Designing a nanobody against a GrpB family protein

An isoleucine on a surface loop marked the middle of the binding site on the target, a GrpB family protein from Hyphomicrobiales. Nearby lay phenylalanines and a helix rich in charged side chains. The binder was a nanobody, altered in rounds that each started from the best design so far. All structures and binding effects were computed, not measured.

Target sequence: MKDEPAFNLVDTQDASLRAERLFNEVRLLVAAAVPIADIRHIGATAVPGCLTKGDLDIVVRVLADKFEQADQALSLLFPRNFGSIRTSTFSAFEDSAKAPHLGVQLVAIDGPHDFFHQFAEALKMSPELLQAYNELKMEFAGRDKTTYRRAKDAFIEKALAGYCRRK

Starting nanobody: QVQLQESGGGLVQPGGSLRLSCAASGSISKLYLVGWYRQAPGKQREQVATIESDGDTNYADSVKGRFTISRDNAKNTVYLQMNSLKPEDTAVYYCNAKDSRYQPDGDISWGQGTQVTVSS

Predicted complex (target, then binder):
């Protein structure tokens, strides 16, 4: 289970460089195991200027009819994240032995959880949205993690609704 | 914070049935997902069945066709109907609620668990 913050404000440039280095290694490993996947760096370390605790998050997007096959393949590479949900269209993996910490989200394309890449893109396309997201993180620095999670969830919902309206 | 209480466990013979209940101290209509999980001795806790706020359900392969999850919003209760029980189903069963649609590892709480034993 990933708890965010109380987060440490880390040098975002250094965090992004370490995450990108690991992403390049992991992408090759995942592509070999799931050749048809759309593999993307997501989360705060994928967005220039986004405050982060430094984790690497990856989404692996596959067609719905390939989901179970991909899930089995990824389970051989990474431990499952048993703190996360697992459905016919979403599963999660993590590896705390990696530096930075690795999170991997497997999603069915067009499924209910196929939003991680959209949120990352929304933040990249709107300096105002990114500023608001960073302000949210700073507001909750050192505060109760449950309250932060609910505020973050509401923020993401609004950001995705705005992104979809503009498309 | 919503509190969850499981009940309905017990001892049954192989092929038998049980119905587990997960009663919530608050409204479950606002929760994005409620699920049943189980943990057998020496094993990791695993997801058994989930039900979303819109009624969509999901099941582990090992229980599909035998278990049915349902919800009663008026009673703030989620049920797990377990049919055709096997010794492999022996475990402590827990319910859990997820309140974060966009952070799949966000949760409100776990219940205390209810023991299901399928003796052969």
């Amino acid at each position: 289970m990933k708890d965010e913050p109380a987060f440490n404000l880390v040098d975002t440039q250094d965090a992004s460089l370490r995450a990108e280095r690991l992403f390049n290694e992991v992408r090759l490993l995942v592509a070999a195991a799931v050749p048809i996947a759309d593999i993307r760096h997501i989360g705060a370390t994928a967005v220039p200027g986004c405050l982060t605790k430094g984790d690497l998050d990856i989404v692996v997007r596959v067609l719905a009819d390939k989901f179970e096959q991909a899930d089995q393949a990824l389970s051989l590479l990474f431990p499952r994240n048993f703190g996360s949900i697992r459905t016919s269209t979403f599963s999660a993996f993590e590896d705390s032995a990696k530096a930075p910490h690795l999170g991997v989200q497997l999603v069915a394309i067009d499924g209910p959880h196929d939003f991680f890449h959209q949120f990352a893109e929304a933040l990249k396309m709107s300096p105002e949205l990114l500023q608001a997201y960073n302000e949210l993180k700073m507001e909750f620095a050192g505060r109760d993690k449950t309250t932060y999670r609910r505020a973050k969830d509401a923020f993401i919902e609004k950001a995705l609704a705005g992104y979809c309206r503009r498309k | 914070q919503v509190q969850l209480q499981e009940s309905g466990g017990g001892l049954v013979q192989p092929g038998g049935s049980l119905r587990l209940s997960c009663a919530a101290s608050g409204s479950i209509s606002k929760l994005y997902l409620v699920g049943w999980y189980r943990q057998a001795p020496g094993k990791q806790r695993e997801q058994v069945a989930t039900i979303e706020s819109d009624g969509d359900t999901n099941y582990a392969d090992s229980v599909k066709g035998r278990f049915t999850i349902s919800r009663d919003n008026a009673k703030n209760t989620v049920y797990l109907q377990m049919n055709s029980l096997k010794p492999e189903d022996t475990a402590v069963y827990y319910c859990n609620a997820k309140d974060s649609r966009y952070q799949p590892d966000g949760d409100i709480s776990w219940g205390q668990g209810t023991q299901v034993t399928v003796s052969s």

Residues are numbered sequentially along each chain, not by an antibody scheme. At the start, the nanobody's Leu33, Lys98 and Pro104 gathered around that isoleucine, Ile85, while its Tyr102 and Gln103 lay against the target helix running through Arg149 and Leu160.

Round 1. D105N, in CDR3, was predicted to be neutral. The binder's aspartate had rested against the target's Ser84, and asparagine kept that contact while adding hydrogen bonds to Ser84 and the target's Gln105. New hydrogen bonds may gain little when they replace bonds to water. The starting design stayed.

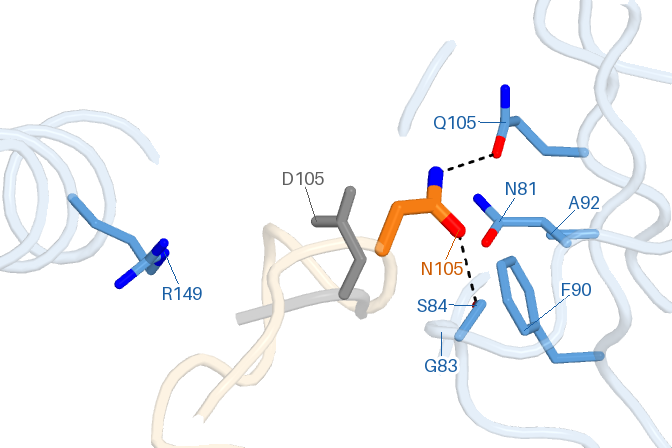
D105N near the target's Ser84 and Gln105, with the old side chain in gray, the new one in orange and target residues in blue. Each close-up shows one of several predicted models, with close polar atoms joined by dashes; a bond that most other predictions lack is treated as absent in the text.

Round 2. Y32L, in CDR1, left predicted affinity about the same. Neither tyrosine nor leucine made lasting contact with the target in this design, so there was apparently little to gain or lose. Tyrosine was retained.

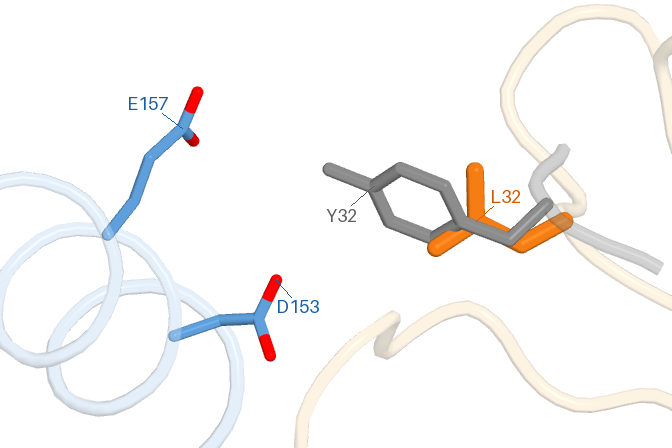
Y32L with the target's Asp153 and Glu157.

Round 3. R101L and Y102F, together in CDR3, ranked level with the starting design and were not kept. Arg101 had only grazed the target's His113 and Phe115, whereas leucine packed against Pro112 and His113. Phenylalanine lost the tyrosine's contact with the target's Asp153 but still lay on Phe115, Ile156, Glu157 and Leu160. Both changes may have been harmless, or they may have offset each other.

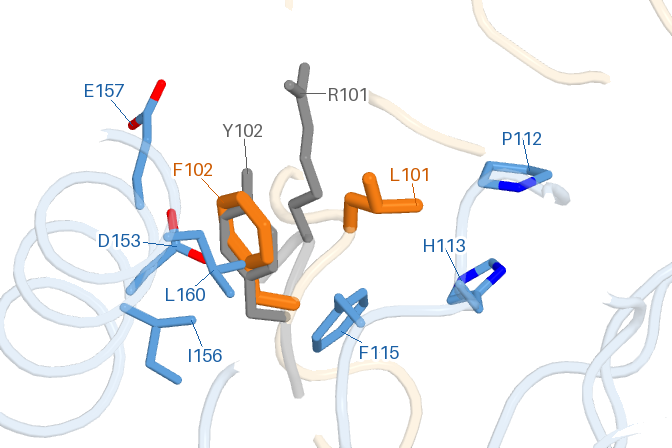
R101L and Y102F with the target's Pro112, His113, Phe115, Ile156 and Leu160.

Round 4. Y102W was also predicted to be neutral. Tryptophan covered the same target residues as tyrosine: Phe115, Asp153, Ile156, Glu157 and Leu160. This partly hydrophobic patch seemed to accept a larger ring without rewarding it, and tyrosine stayed.

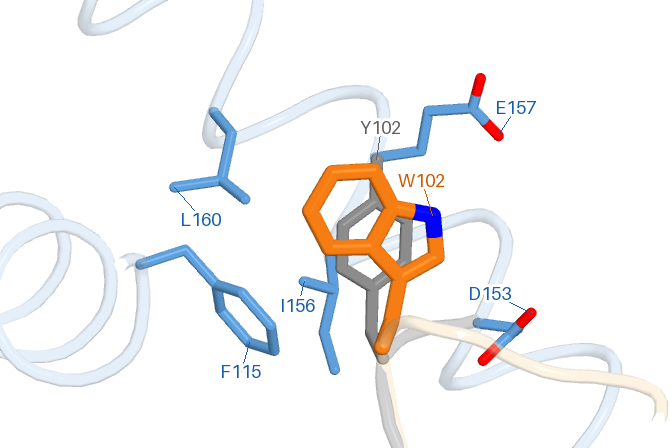
Y102W against the target's Phe115, Ile156 and Leu160.

Round 5. With R101N and Y102F, the design ranked far lower and was discarded. No reliable binding pose emerged, so contacts could not be compared. Since it differed from round 3 only at position 101, asparagine was the likely cause, at least alongside Phe102. Arginine and leucine both offer a nonpolar stretch that asparagine lacks, which may have mattered.

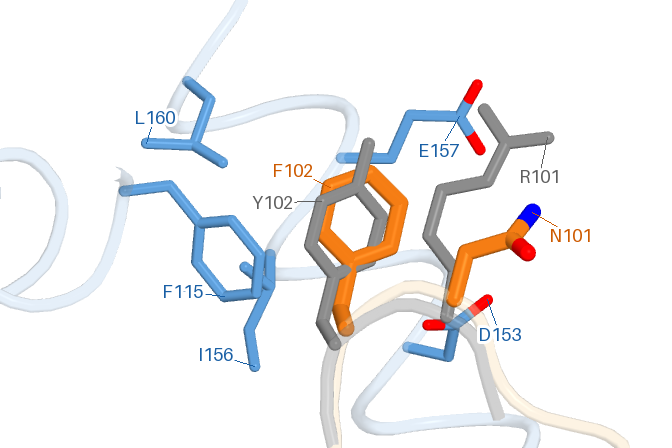
R101N and Y102F with the target's Phe115, Asp153, Ile156, Glu157 and Leu160.

Round 6. S100T, in CDR3, produced a large increase in predicted affinity. Serine had hydrogen-bonded to the target's Asp153, while threonine packed against both Asp153 and Arg149. The binder's Pro104 also gained contact with His113 and Phe115, and its framework Tyr37 bonded to the backbone of the target's Arg86. Threonine's extra methyl group and branching may have filled space and steadied CDR3. This became the best design so far.

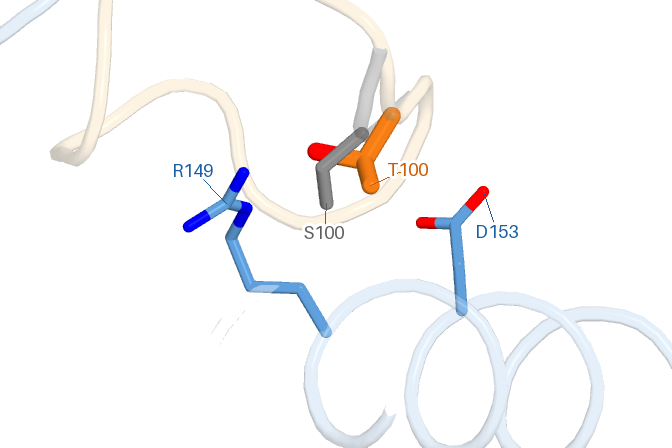
S100T beside the target's Arg149 and Asp153.

Round 7. Y32N with T100H was predicted to be strongly deleterious. In the Thr100 design, Tyr32 touched and hydrogen-bonded to the target's His113, contacts that asparagine did not maintain. His100 still lay on Arg149 and Asp153, but the binder's Gln103 lost its bond to Asp153. Either substitution could have been responsible, and both were dropped.

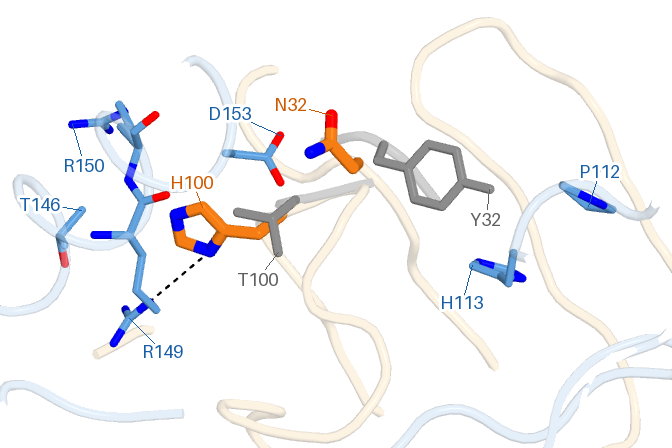
Y32N and T100H with the target's His113, Arg149 and Asp153.

Round 8. N58L, in CDR2, lowered predicted affinity and was set aside. Asparagine had made no stable contact, whereas leucine reached the target's Arg86 and Thr87, and the binder's Glu52 gained bonds to Thr87 and His113. Meanwhile, its Tyr32 let go of His113 and its Tyr37 lost the Arg86 backbone. With gains as well as losses, the contacts did not clearly explain the decline.

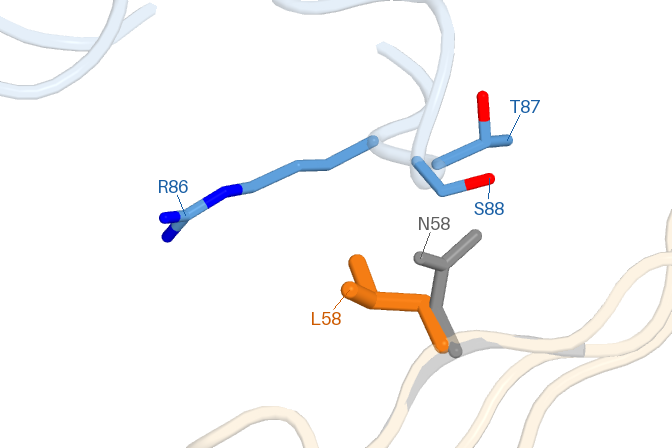
N58L near the target's Arg86, Thr87 and Ser88, with the old binder superimposed on the new pose.

Round 9. D107E, in CDR3, ranked lower than the best design so far. Aspartate had leaned on the target's Arg149 while its main chain hydrogen-bonded to that of Gly83. The longer glutamate formed a salt bridge with Arg149 but lost the backbone pairing. An exposed charge pair was probably poor compensation, and aspartate stayed.

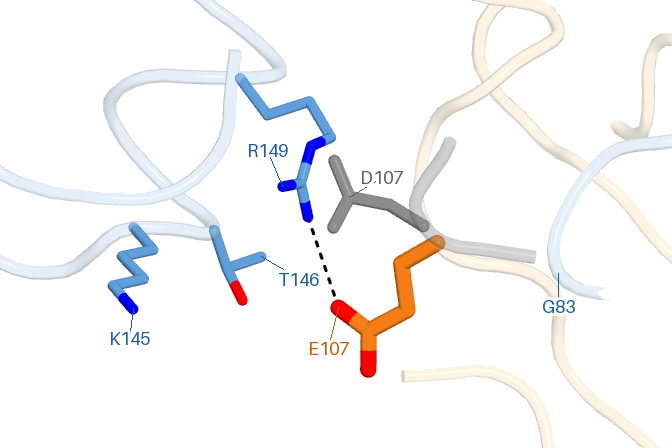
D107E with the target's Gly83 and Arg149.

Round 10. Q103N, in CDR3, sharply decreased predicted affinity. Glutamine had hydrogen-bonded to the target's Asp153 and the backbone of Arg149 while lying against Lys152. Asparagine merely touched Arg149. It carries the same amide on a chain one carbon shorter, so the problem was probably reach, and glutamine was retained.

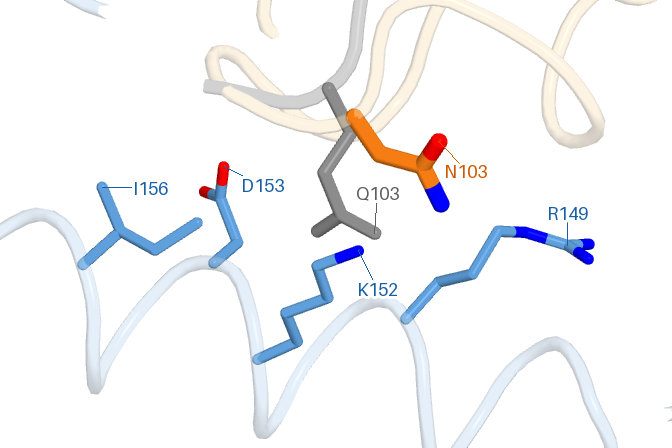
Q103N beside the target's Arg149, Lys152 and Asp153.

Round 11. For Y32R, predicted affinity was much lower. Arginine gave up the tyrosine's contacts with the target's His113 and formed salt bridges with Asp153 and Glu157. At the same time, the binder's Gln103 lost its bond to Asp153, and its Pro104 came away from Ile85 and His113. The new charge pairs may have disturbed the seating of CDR3. The substitution was rejected.

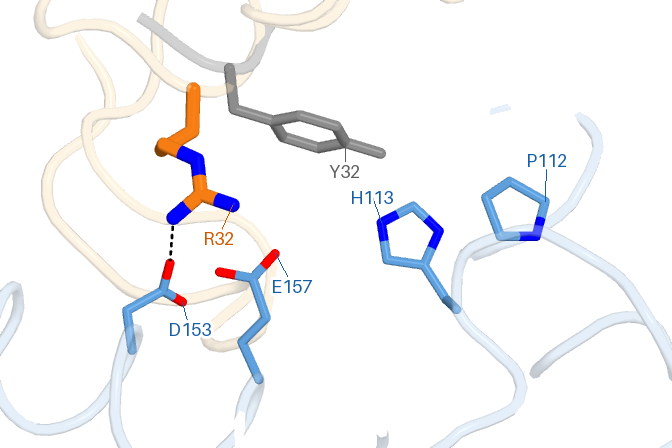
Y32R with the target's His113, Asp153 and Glu157.

Round 12. D99S, in CDR3, was predicted to be deleterious and was not kept. Aspartate had formed a salt bridge with the target's Arg149, while serine only brushed Arg150. The bonds from the binder's Tyr32 to His113 and Gln103 to Asp153 also disappeared. A negative charge beside these arginines probably helped position the loop.

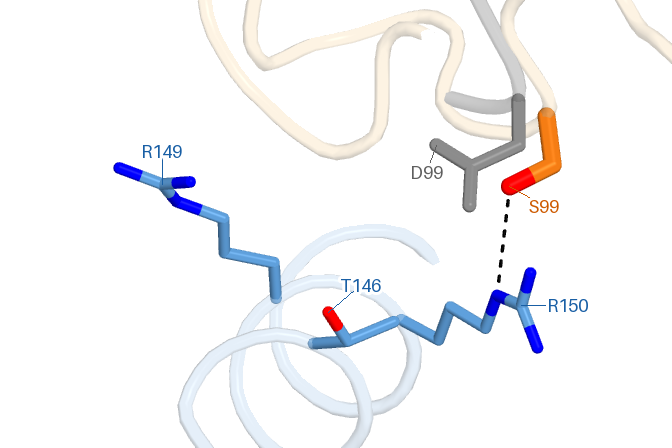
D99S near the target's Arg149 and Arg150.

Round 13. Y102K ranked far lower, and tyrosine again stayed. Lysine touched the same target residues, including Phe115, Ile156 and Leu160, although the binder's Gln103 lost its bond to Asp153. A thin, flexible, charged side chain probably covered this patch poorly compared with the aromatic rings tolerated earlier.

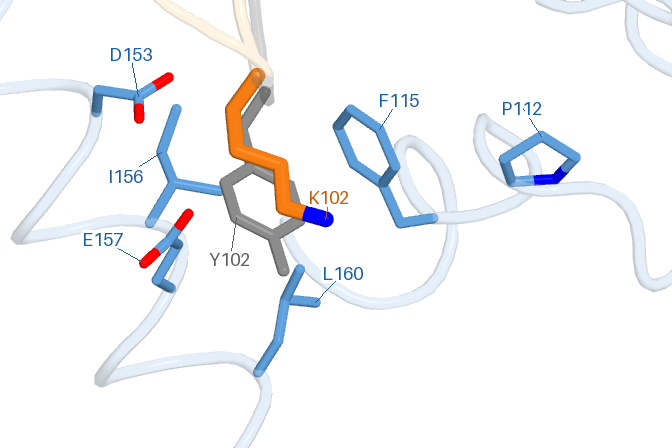
Y102K against the target's Phe115, Ile156, Glu157 and Leu160.

Round 14. L33N, in CDR1, decreased predicted affinity and was discarded. Both side chains touched the target's Ile85, but a polar amide is a poorer partner for isoleucine. The binder also lost backbone contacts on that loop, from Tyr37 to Arg86 and from Asp107 to Gly83, suggesting a looser fit.

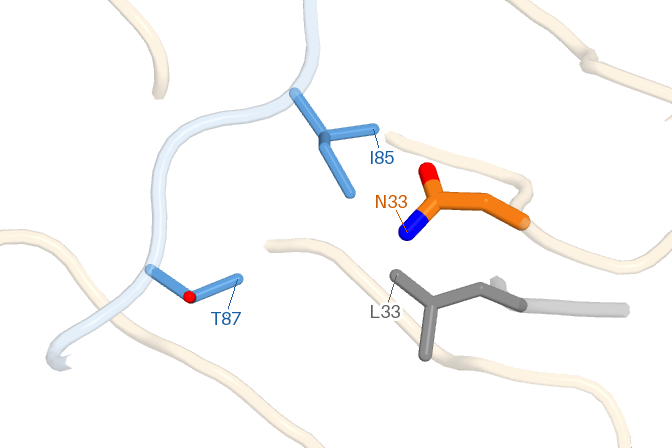
L33N beside the target's Ile85 and Thr87.

Round 15. N58L combined with I108L, in CDR3, was predicted to be beneficial. Leu58 again lay on the target's Arg86 and Thr87. Ile108 had contacted Gly83, Ser84 and Ile85, whereas Leu108 held no persistent contact. Elsewhere, the binder's Gln47 packed against Arg86, and its Thr50 touched Ile85 and bonded to the Arg86 backbone. Because N58L alone had ranked lower, I108L made the difference in this pairing, perhaps by letting the nanobody settle differently on the loop, though it was never tested alone. The pair formed the new best design so far.

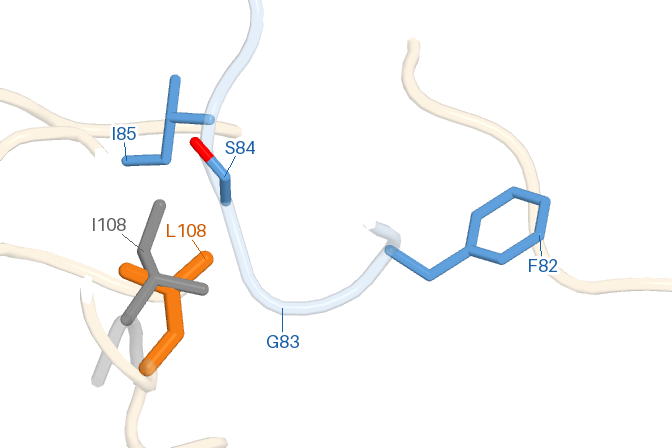
I108L with the target's Phe82, Gly83, Ser84 and Ile85.

Round 16. L33Y increased predicted affinity further and was carried forward. Leucine had packed against the target's Ile85 and Thr87. Tyrosine kept both, extended onto Arg86 and hydrogen-bonded to its backbone, while the binder's Gln103 regained its bond to Asp153. The ring seemed to supply the nonpolar surface that asparagine had lacked, with a hydroxyl suited to the loop's exposed main chain.

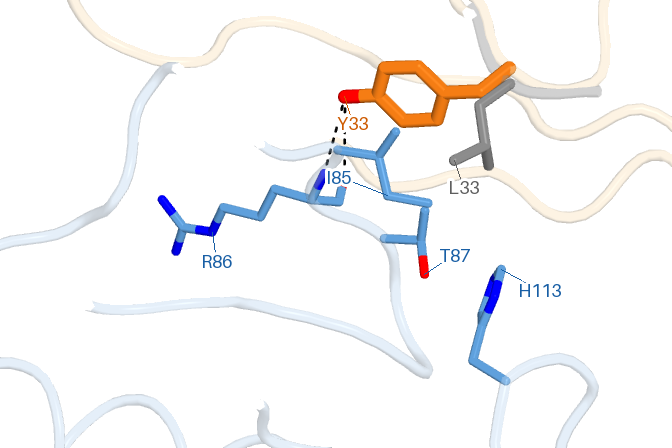
L33Y against the target's Ile85, Arg86 and Thr87.

Round 17. With G106E, in CDR3, predicted affinity was lower. Glycine had made only glancing contact with the target's Gly83 and Ser84, and glutamate added a salt bridge to Arg149. The contacts did not explain the loss, though the loop may have needed glycine's backbone freedom. Glycine was retained.

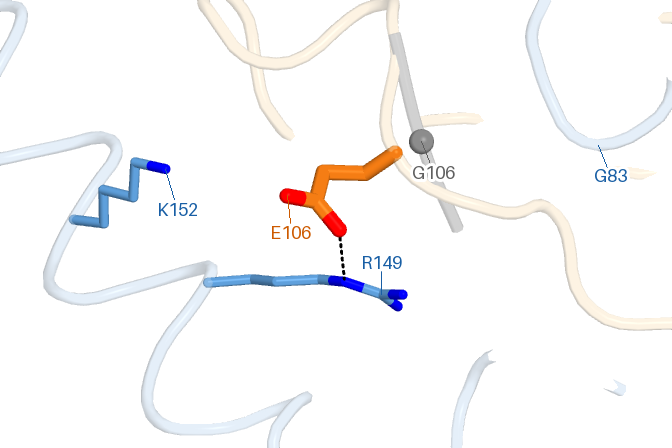
G106E with the target's Gly83, Arg149 and Lys152.

The best design overall came from round 16 and carried L33Y, N58L, S100T and I108L. It ranked far higher than the starting nanobody, and its interface was predicted with confidence.

Final nanobody: QVQLQESGGGLVQPGGSLRLSCAASGSISKLYYVGWYRQAPGKQREQVATIESDGDTLYADSVKGRFTISRDNAKNTVYLQMNSLKPEDTAVYYCNAKDTRYQPDGDLSWGQGTQVTVSS

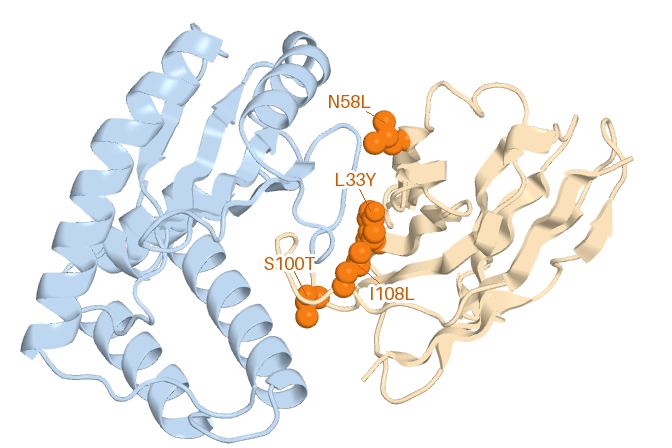
The final complex, with the target in pale blue, the binder in pale orange and side chains that differ from the start as orange spheres.

The predictions favored a binder that gripped both the target's Ile85 loop and its Arg149 helix. On the loop, that meant tyrosine at binder position 33, and leucine at 58 when paired with leucine at 108. The binder's Pro104, never varied, sat among the target's Ile85, Phe90, Phe115 and Phe116. Backbone pairing completed this side, joining Pro104 to Ile85, and Asp107 and Leu108 to Gly83.

Along the helix, the predictions favored threonine at binder position 100, an aromatic ring at 102 over the target's Phe115, Ile156 and Leu160, and glutamine's full reach at 103. Aspartates at 99 and 107 suited the target's Arg149 and Arg150, and glycine was preferred to glutamate at 106.

They disfavored asparagine at binder positions 33 and 103, and at 101 alongside Phe102, as well as lysine at 102 and serine at 99. Salt bridges added through Arg32, Glu106 or Glu107 each came with lower predicted affinity, so close packing and intact hydrogen bonds appeared to serve this target better than extra charge pairs.